# Fitting a nanobody to an archaeal acetyltransferase

An arginine in one of the target's loops meets a tyrosine, a tryptophan and an aspartate from the binder. Nearby, another stretch of loop offers isoleucine and leucine side chains along with exposed backbone. The target is an acetyltransferase from Archaea, possibly just one domain of it, and the binder is a nanobody (VHH).

Target sequence: MVTLGEEVVMGGHATINAHLTEKGELVLSPVRVGDGALLGTGSIVQPGCEIGGGAVVASRAVVPKWTKIPPREVWAGIPAKCIRLADGTKPGD

Starting binder: QVQLQESGGGLVQAGGSLRLSCAASGNPSSLDLMGWYRQAPGKEREFVAAISRGGSTNYADSVKGRFTISRDNAKNTVYLQMNSLKPEDTAVYYCASLLYDYWGQGTQVTVSS

Computed backbone of the complex, before any changes:
Amino acid sequence: MVTLGEEVVMGGHATINAHLTEKGELVLSPVRVGDGALLGTGSIVQPGCEIGGGAVVASRAVVPKWTKIPPREVWAGIPAKCIRLADGTKPGD
Amino acid sequence: QVQLQESGGGLVQAGGSLRLSCAASGNPSSLDLMGWYRQAPGKEREFVAAISRGGSTNYADSVKGRFTISRDNAKNTVYLQMNSLKPEDTAVYYCASLLYDYWGQGTQVTVSS
């Protein structure tokens, strides 16, 4: 199950994975993406993640399974980690 | 649109140091989150480091403690100081604007034993 809020933007080839196999069994691991979030080009959101409203997953970042990204935070890298944009809370447009 | 140009690559002995530069121009909001990825022959492109306009950083575990990313916002230039280089660091290093997926052409770093 993948739930997308309003005004979510997904870059080209952004991927959301919403299931796992553990010990040979399928584990349903839903992903929720809040209103206004941006999933950057080529990013990967692994199963079980919650992406807060207005959050940004930077291009080519990989968000590890079971990660909760608070609203309006910017996450970058592999594995993705929070990075602060010092001139405010809004990601670059 | 953003233009990114890397420089500073070259051949260096293991244990040595190099400093890469990335000159950036274009839309200022596109430069808020900058970083470096690298790609060795036959491997996938991997994350090295990222820096925000305000100076917040993130590093791959494989380079933490050895590499330092920095930026000069007045010159729109991002730097990667690479110390204690190992043969495993050999790759083409790409500068990127990570909010809009803009990339430079890459600069080769070769670390010999």
């Amino acid at each position: 199950m993948v739930t997308l809020g309003e005004e979510v933007v997904m870059g080209g080839h952004a991927t959301i994975n919403a299931h796992l196999t553990e010990k040979g069994e399928l584990v349903l691991s839903p992903v929720r993406v809040g209103d206004g979030a941006l999933l950057g080009t080529g990013s990967i959101v692994q199963p079980g993640c919650e992406i807060g409203g207005g959050a940004v997953v930077a291009s080519r970042a990989v968000v590890p399974k079971w990660t909760k990204i608070p609203p309006r935070e910017v996450w970058a890298g592999i594995p993705a980690k929070c990075i602060r944009l010092a001139d405010g809370t809004k990601p670059g447009d | 649109q953003v233009q990114l140009q890397e420089s500073g690559g070259g051949l260096v002995q293991a244990g040595g140091s190099l400093r890469l530069s990335c000159a950036a121009s274009g839309n200022p909001s596109s430069l808020d989150l900058m970083g470096w990825y690298r790609q060795a022959p036959g491997k996938e492109r991997e994350f090295v480091a990222a820096i925000s306009r305000g100076g917040s950083t993130n590093y791959a575990d494989s380079v933490k403690g050895r590499f330092t990313i920095s930026r000069d916002n007045a010159k729109n230039t991002v730097y990667l100081q690479m110390n204690s280089l190992k043969p495993e660091d050999t790759a083409v290093y790409y500068c990127a604007s990570l909010l809009y997926d803009y990339w430079g052409q890459g600069t080769q770093v070769t670390v010999s034993s």

All structures and outcomes here come from computation, and no affinity has been measured. Residues are numbered sequentially along each chain rather than by an antibody scheme. Every substitution is in the binder, and each mutant is made from, and compared with, the best design so far.

## 1. D101G

True or false: D101G is predicted to strengthen binding to the target.

Result: False; predicted binding gets far weaker. In CDR3, the binder's D101 forms a salt bridge with the target's R60, hydrogen-bonds to S59 through the backbone and packs against T41 and S59. Glycine has no side chain to pair with the arginine and makes the loop more flexible. Either could explain why the mutant cannot be placed reliably on the target.

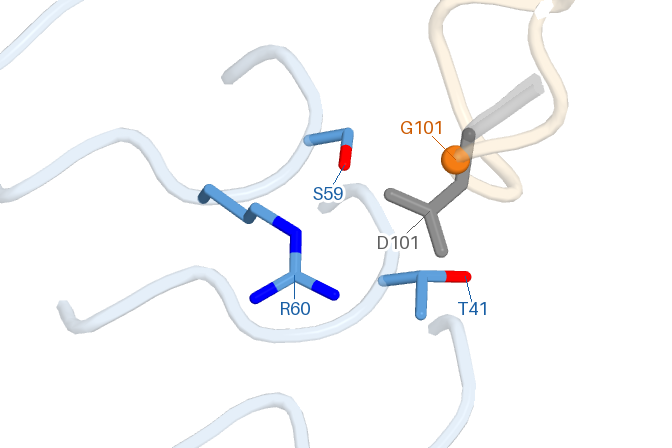
D101G beside the target's T41, S59 and R60, with the old side chain gray, the new one orange and target residues blue. Each close-up shows one of several predicted models, with close polar atoms joined by dashes; some don't hold up in repeat predictions, and the text doesn't count them.

## 2. D32Y

If we introduce D32Y, should we expect the binder to improve?

Result: No, expect a large decline. The binder's D32, in CDR1, only grazes the target's L85. Tyrosine exchanges a small charged group for a bulky ring, and the model finds no convincing way to dock the mutant. So faint an original contact does not explain so large a loss.

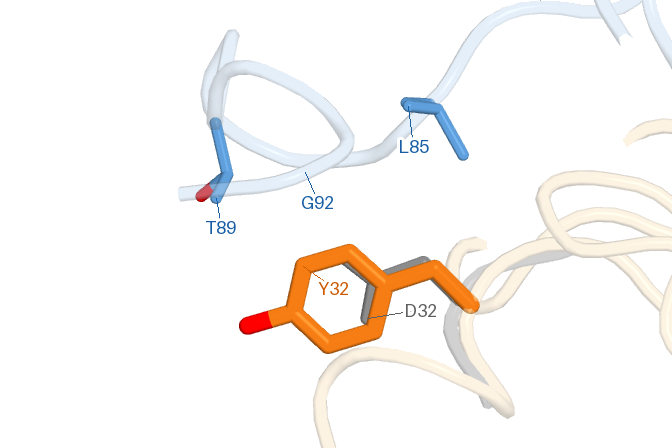
D32Y with the target's L85, T89 and G92.

## 3. D101S

Assume D101S is introduced. Is binding to the target predicted to drop?

Result: Yes, it is predicted to drop sharply, with no dependable binding arrangement. Serine can form hydrogen bonds, but it is short and neutral, so it cannot reproduce aspartate's salt bridge to the target's R60. A small polar side chain appears to be insufficient here.

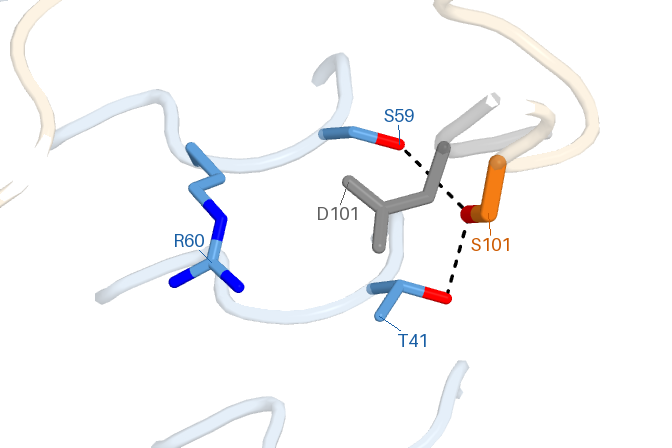
D101S with the target's T41, S59 and R60.

## 4. L98I

How should the L98I mutant rank against the best design so far in predicted binding?

Result: Far below it. The binder's L98, in CDR3, uses its backbone to hydrogen-bond with the target's S59, including one bond between the two backbones. With isoleucine, the placement of the binder becomes uncertain. Isoleucine is similarly hydrophobic but branches closer to the main chain, which may disturb the loop shape those bonds need.

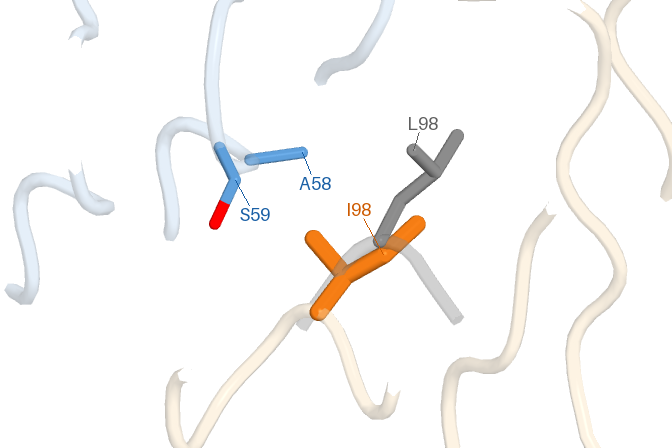
L98I with the target's A58 and S59.

## 5. T57V

In what direction, if any, is T57V expected to move binding?

Result: Neither; predicted binding stays put. Valine replaces threonine's hydroxyl with a methyl group while keeping nearly the same shape. At this CDR2 position both just brush the target's I83, so the extra hydrophobicity probably has little to work on. T57 stays.

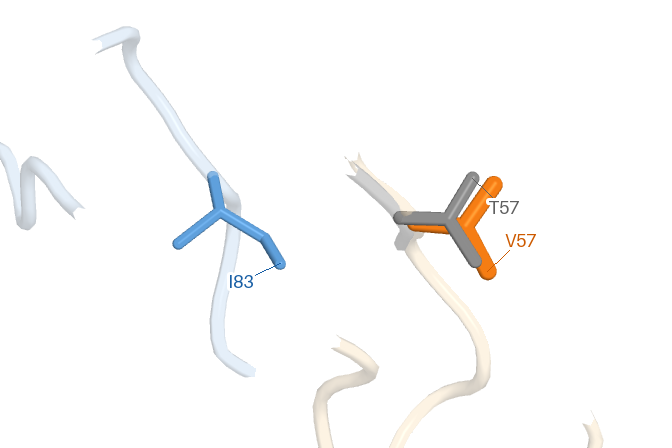
T57V with the target's I83.

## 6. R53K

Would the R53K mutant be preferred over the best design so far for engaging the target?

Result: No; neither is predicted to bind better. This CDR2 substitution preserves a long, positively charged side chain, and neither arginine nor lysine holds a lasting contact with the target. The starting design remains the best so far.

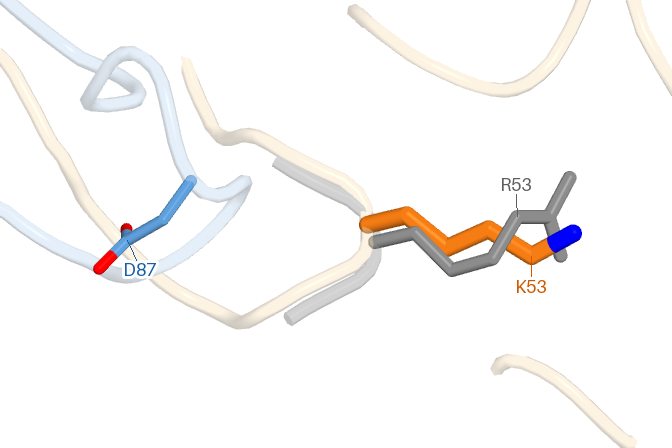
R53K with the target's D87.

## 7. G54V

True or false: G54V strengthens predicted binding to the target.

Result: True, predicted binding improves. Glycine at this CDR2 position scarcely reaches the target's A86, whereas valine packs against R84, L85 and A86. The binder's D32 also settles against the target's L85. A compact hydrophobic side chain seems to fill space that glycine leaves empty. G54V is carried forward.

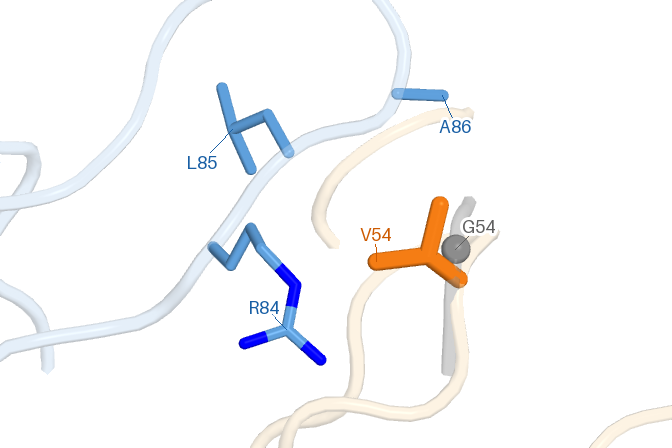
G54V with the target's R84, L85 and A86.

## 8. L98F

If we introduce L98F into the design carrying V54, should we expect improvement?

Result: No, expect a steep decline. Phenylalanine keeps the position hydrophobic but adds a broad, rigid ring, and no trustworthy complex emerges. Leucine's hydrogen bonds to the target's S59 come from its backbone, so the harm is presumably indirect, perhaps through a shift in CDR3.

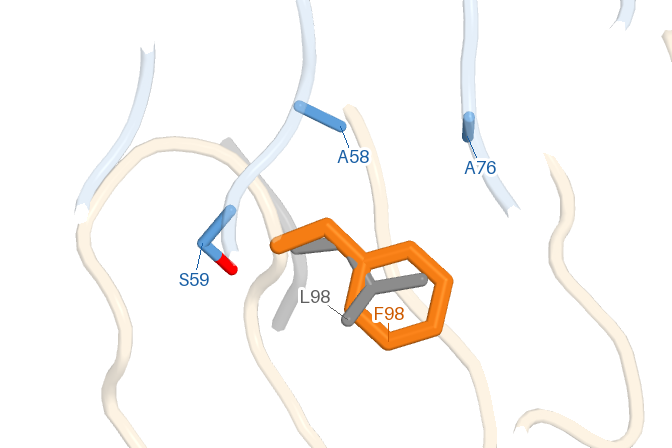
L98F with the target's A58, S59 and A76.

## 9. N58Y

Assume N58Y is introduced. Is binding predicted to drop?

Result: Yes, and by a wide margin. The binder's N58, in CDR2, hydrogen-bonds to the backbone of the target's A76 and rests against K81. The tyrosine mutant has no well-defined position on the target. Its ring may be too large for the space that asparagine occupies.

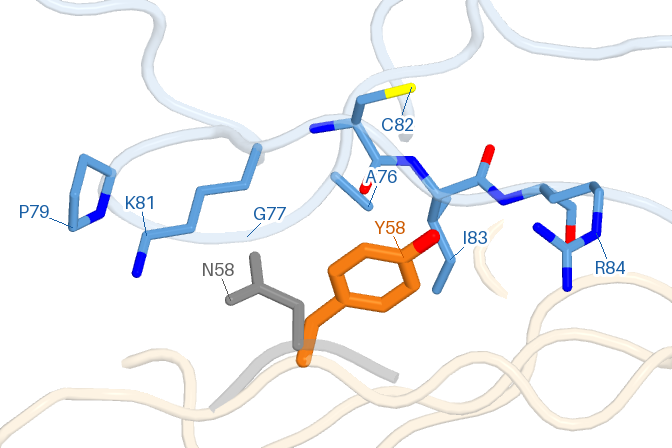
N58Y laid onto the earlier design's pose, with target residues including A76, K81 and I83.

## 10. D101S

Where should D101S rank in predicted binding now that the best design so far carries V54?

Result: Far below that design. Serine again removes the charge that pairs with the target's R60, and again the model cannot settle on a complex. The added packing in CDR2 apparently cannot make up for what aspartate provides in CDR3.

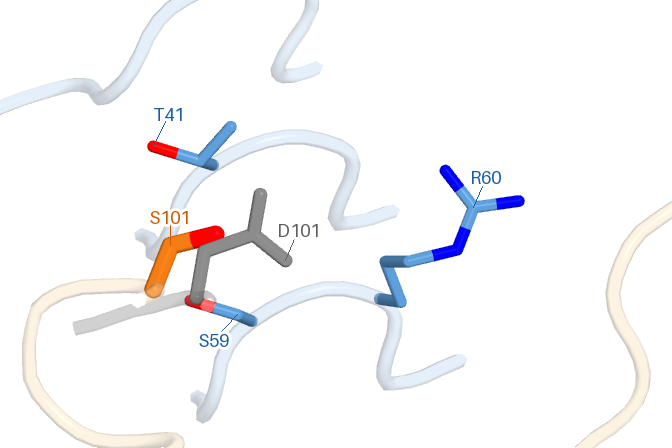
D101S in the V54 background, with the target's T41, S59 and R60.

## 11. D32Y

With V54 present, in what direction, if any, is D32Y expected to move binding?

Result: Neither; predicted binding holds about steady. In this background the binder's D32 packs against the target's L85 and hydrogen-bonds to the backbone of A86. Tyrosine loses that bond and only skims L85, while the binder's S52 gains contact with the target's I83.

The same substitution is very costly in mutant 2, so its effect depends on context. V54 may steady this end of the interface enough to tolerate it. D32 stays.

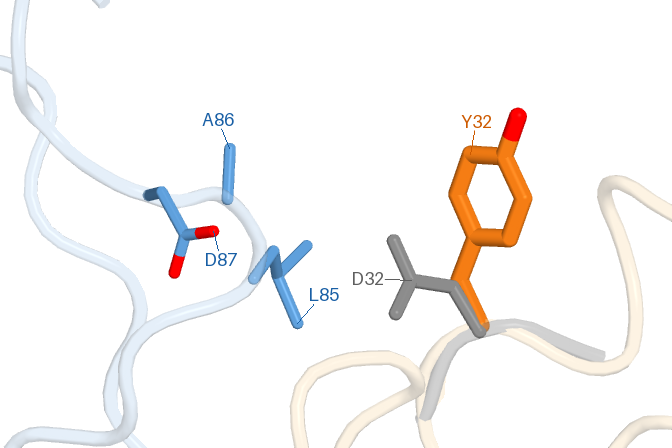
D32Y with the target's L85, A86 and D87.

## 12. R53Y

Would the R53Y mutant be preferred over the best design so far?

Result: No; the two are expected to bind about equally. With V54 next door, the binder's R53 now lies against the target's A86, and tyrosine does the same. An aliphatic stalk and an aromatic ring can both cover an alanine, and the positive charge seems dispensable. R53 stays.

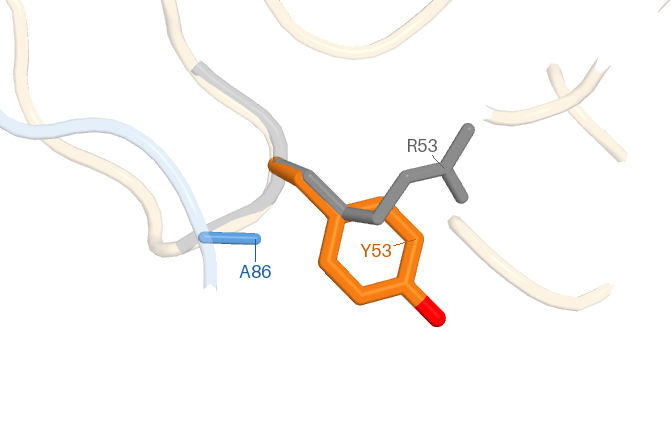
R53Y with the target's A86.

## 13. L98E

True or false: L98E is predicted to strengthen binding.

Result: False; predicted binding gets much weaker, and the mutant has no reliable placement. Glutamate puts a charge where leucine is nonpolar, which could be costly if the position is partly buried. Since isoleucine and phenylalanine also fare badly, leucine's particular shape probably matters. Its backbone bonds to the target's S59 do not by themselves explain this selectivity.

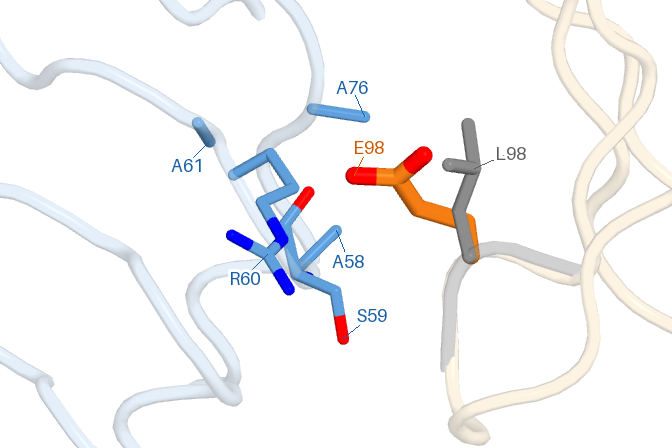
L98E laid onto the earlier design's pose, with target residues including A58, S59 and R60.

## 14. L33V

If we introduce L33V, should we expect the binder to improve?

Result: No, expect no meaningful change. The binder's L33, in CDR1, packs against the target's I83, and the shorter valine keeps this hydrophobic contact. Elsewhere, the binder's S52 picks up contact with I83 while its D32 stops packing against the target's L85. These shifts may roughly cancel, and L33 stays.

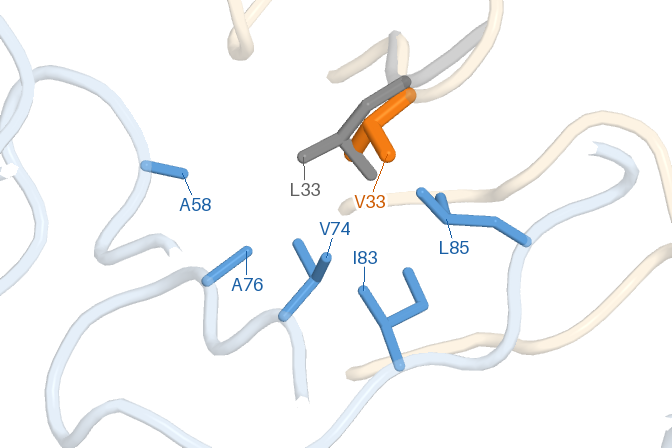
L33V with target residues including V74, I83 and L85.

## 15. N58I

Assume N58I is introduced. Is binding predicted to drop?

Result: No, it is predicted to rise. Isoleucine gives up asparagine's hydrogen bond to the target's A76 but packs against A76, K81 and I83. The binder's Y37 gains contact with the target's I78, its S52 meets I83, and its Y59 backbone hydrogen-bonds to K81. The binder's D32 loses its packing against L85.

The target's alanine, isoleucine and lysine stalk offer a nonpolar surface, and covering it seems to be worth more than the lost bond. Given the tyrosine result, the side chain probably also has to be compact. N58I is carried forward alongside G54V.

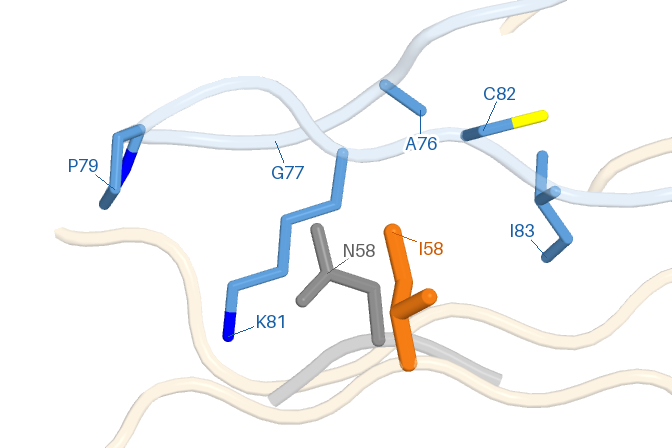
N58I with target residues including A76, K81 and I83.

## 16. S52G

How should S52G rank in predicted binding against the design carrying V54 and I58?

Result: About level with it. The binder's S52, in CDR2, packs against the target's I83 and L85 and hydrogen-bonds to the backbone of R84. Glycine keeps only glancing contact with those residues. The contacts alone would suggest a loss, so serine's bond may contribute little once its neighbours pack well. S52 stays.

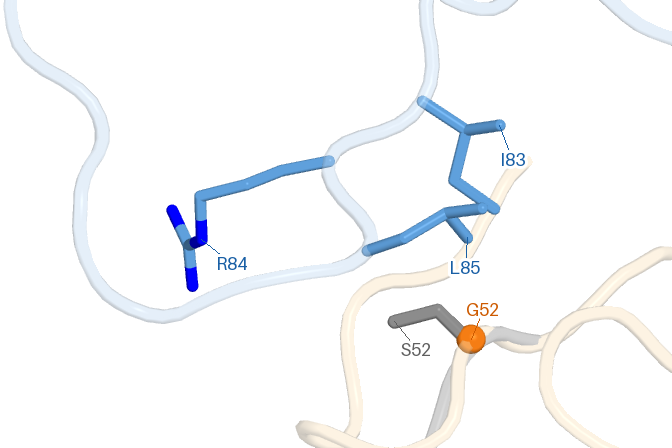
S52G with the target's I83, R84 and L85.

## 17. L33F

In what direction, if any, is L33F expected to move binding?

Result: Steeply downward. The binder's L33 now rests against both I83 and L85 of the target, and with phenylalanine the model no longer docks the binder convincingly. Since the smaller valine is tolerated in an earlier design, the likely trouble is too much bulk for this hydrophobic spot.

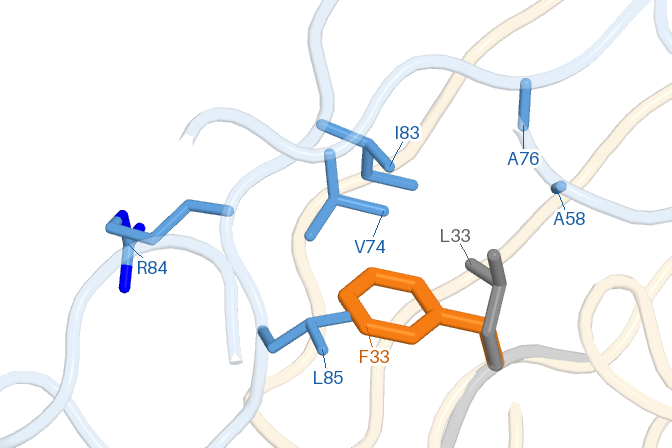
L33F laid onto the earlier design's pose, with target residues including V74, I83 and L85.

## 18. D101Q

Would the D101Q mutant be preferred over the best design so far?

Result: No, the design with aspartate is predicted to bind far better. Glutamine still packs against the target's T41 but loses the contacts with S59 and the salt bridge to R60. Glycine, serine and glutamine differ in size and polarity yet all lack a negative charge, which points to that charge as the likely requirement.

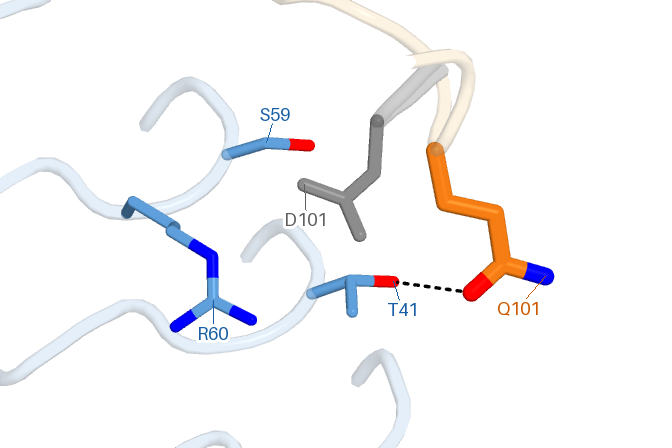
D101Q with the target's T41, S59 and R60.

## What this target wants from a binder

The best design overall is mutant 15, carrying G54V + N58I. It is predicted to bind far better than the starting design, although confidence in its modelled interface is only moderate.

Final binder: QVQLQESGGGLVQAGGSLRLSCAASGNPSSLDLMGWYRQAPGKEREFVAAISRVGSTIYADSVKGRFTISRDNAKNTVYLQMNSLKPEDTAVYYCASLLYDYWGQGTQVTVSS

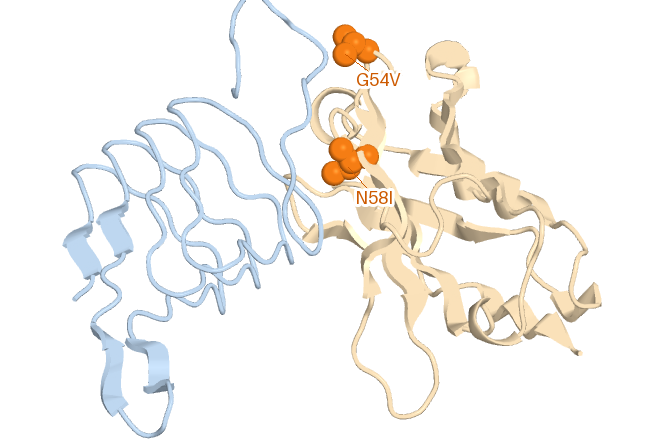
The whole final complex, with the target pale blue, the binder pale orange and the side chains changed from the start as orange spheres.

Around the target's S59 and R60, the predictions favor keeping CDR3 as it begins: aspartate at binder position 101 for the salt bridge, and leucine at 98, whose backbone bonds to S59. Neutral replacements at 101, and isoleucine, phenylalanine or glutamate at 98, are all heavily disfavored.

Along the target's A76 and K81 to A86, the predictions favor compact aliphatic side chains: valine at binder position 54, isoleucine at 58, and leucine or valine at 33. They argue against phenylalanine at 33 and tyrosine at 58. Binder positions 52, 53 and 57 tolerate the substitutions tried, while tyrosine at 32 is neutral at best.

The binder's framework completes the modelled interface. Y37 and W103 lie against the target's R60, F47 covers G77 and I78, and D61 pairs with K81. The binder's R45 and K64 sit near like charges on the target, R60 and K81 respectively. None of these framework positions is varied here, so the firmer lesson of the predictions is to preserve the CDR3 anchor and cover the neighbouring nonpolar surface without crowding it.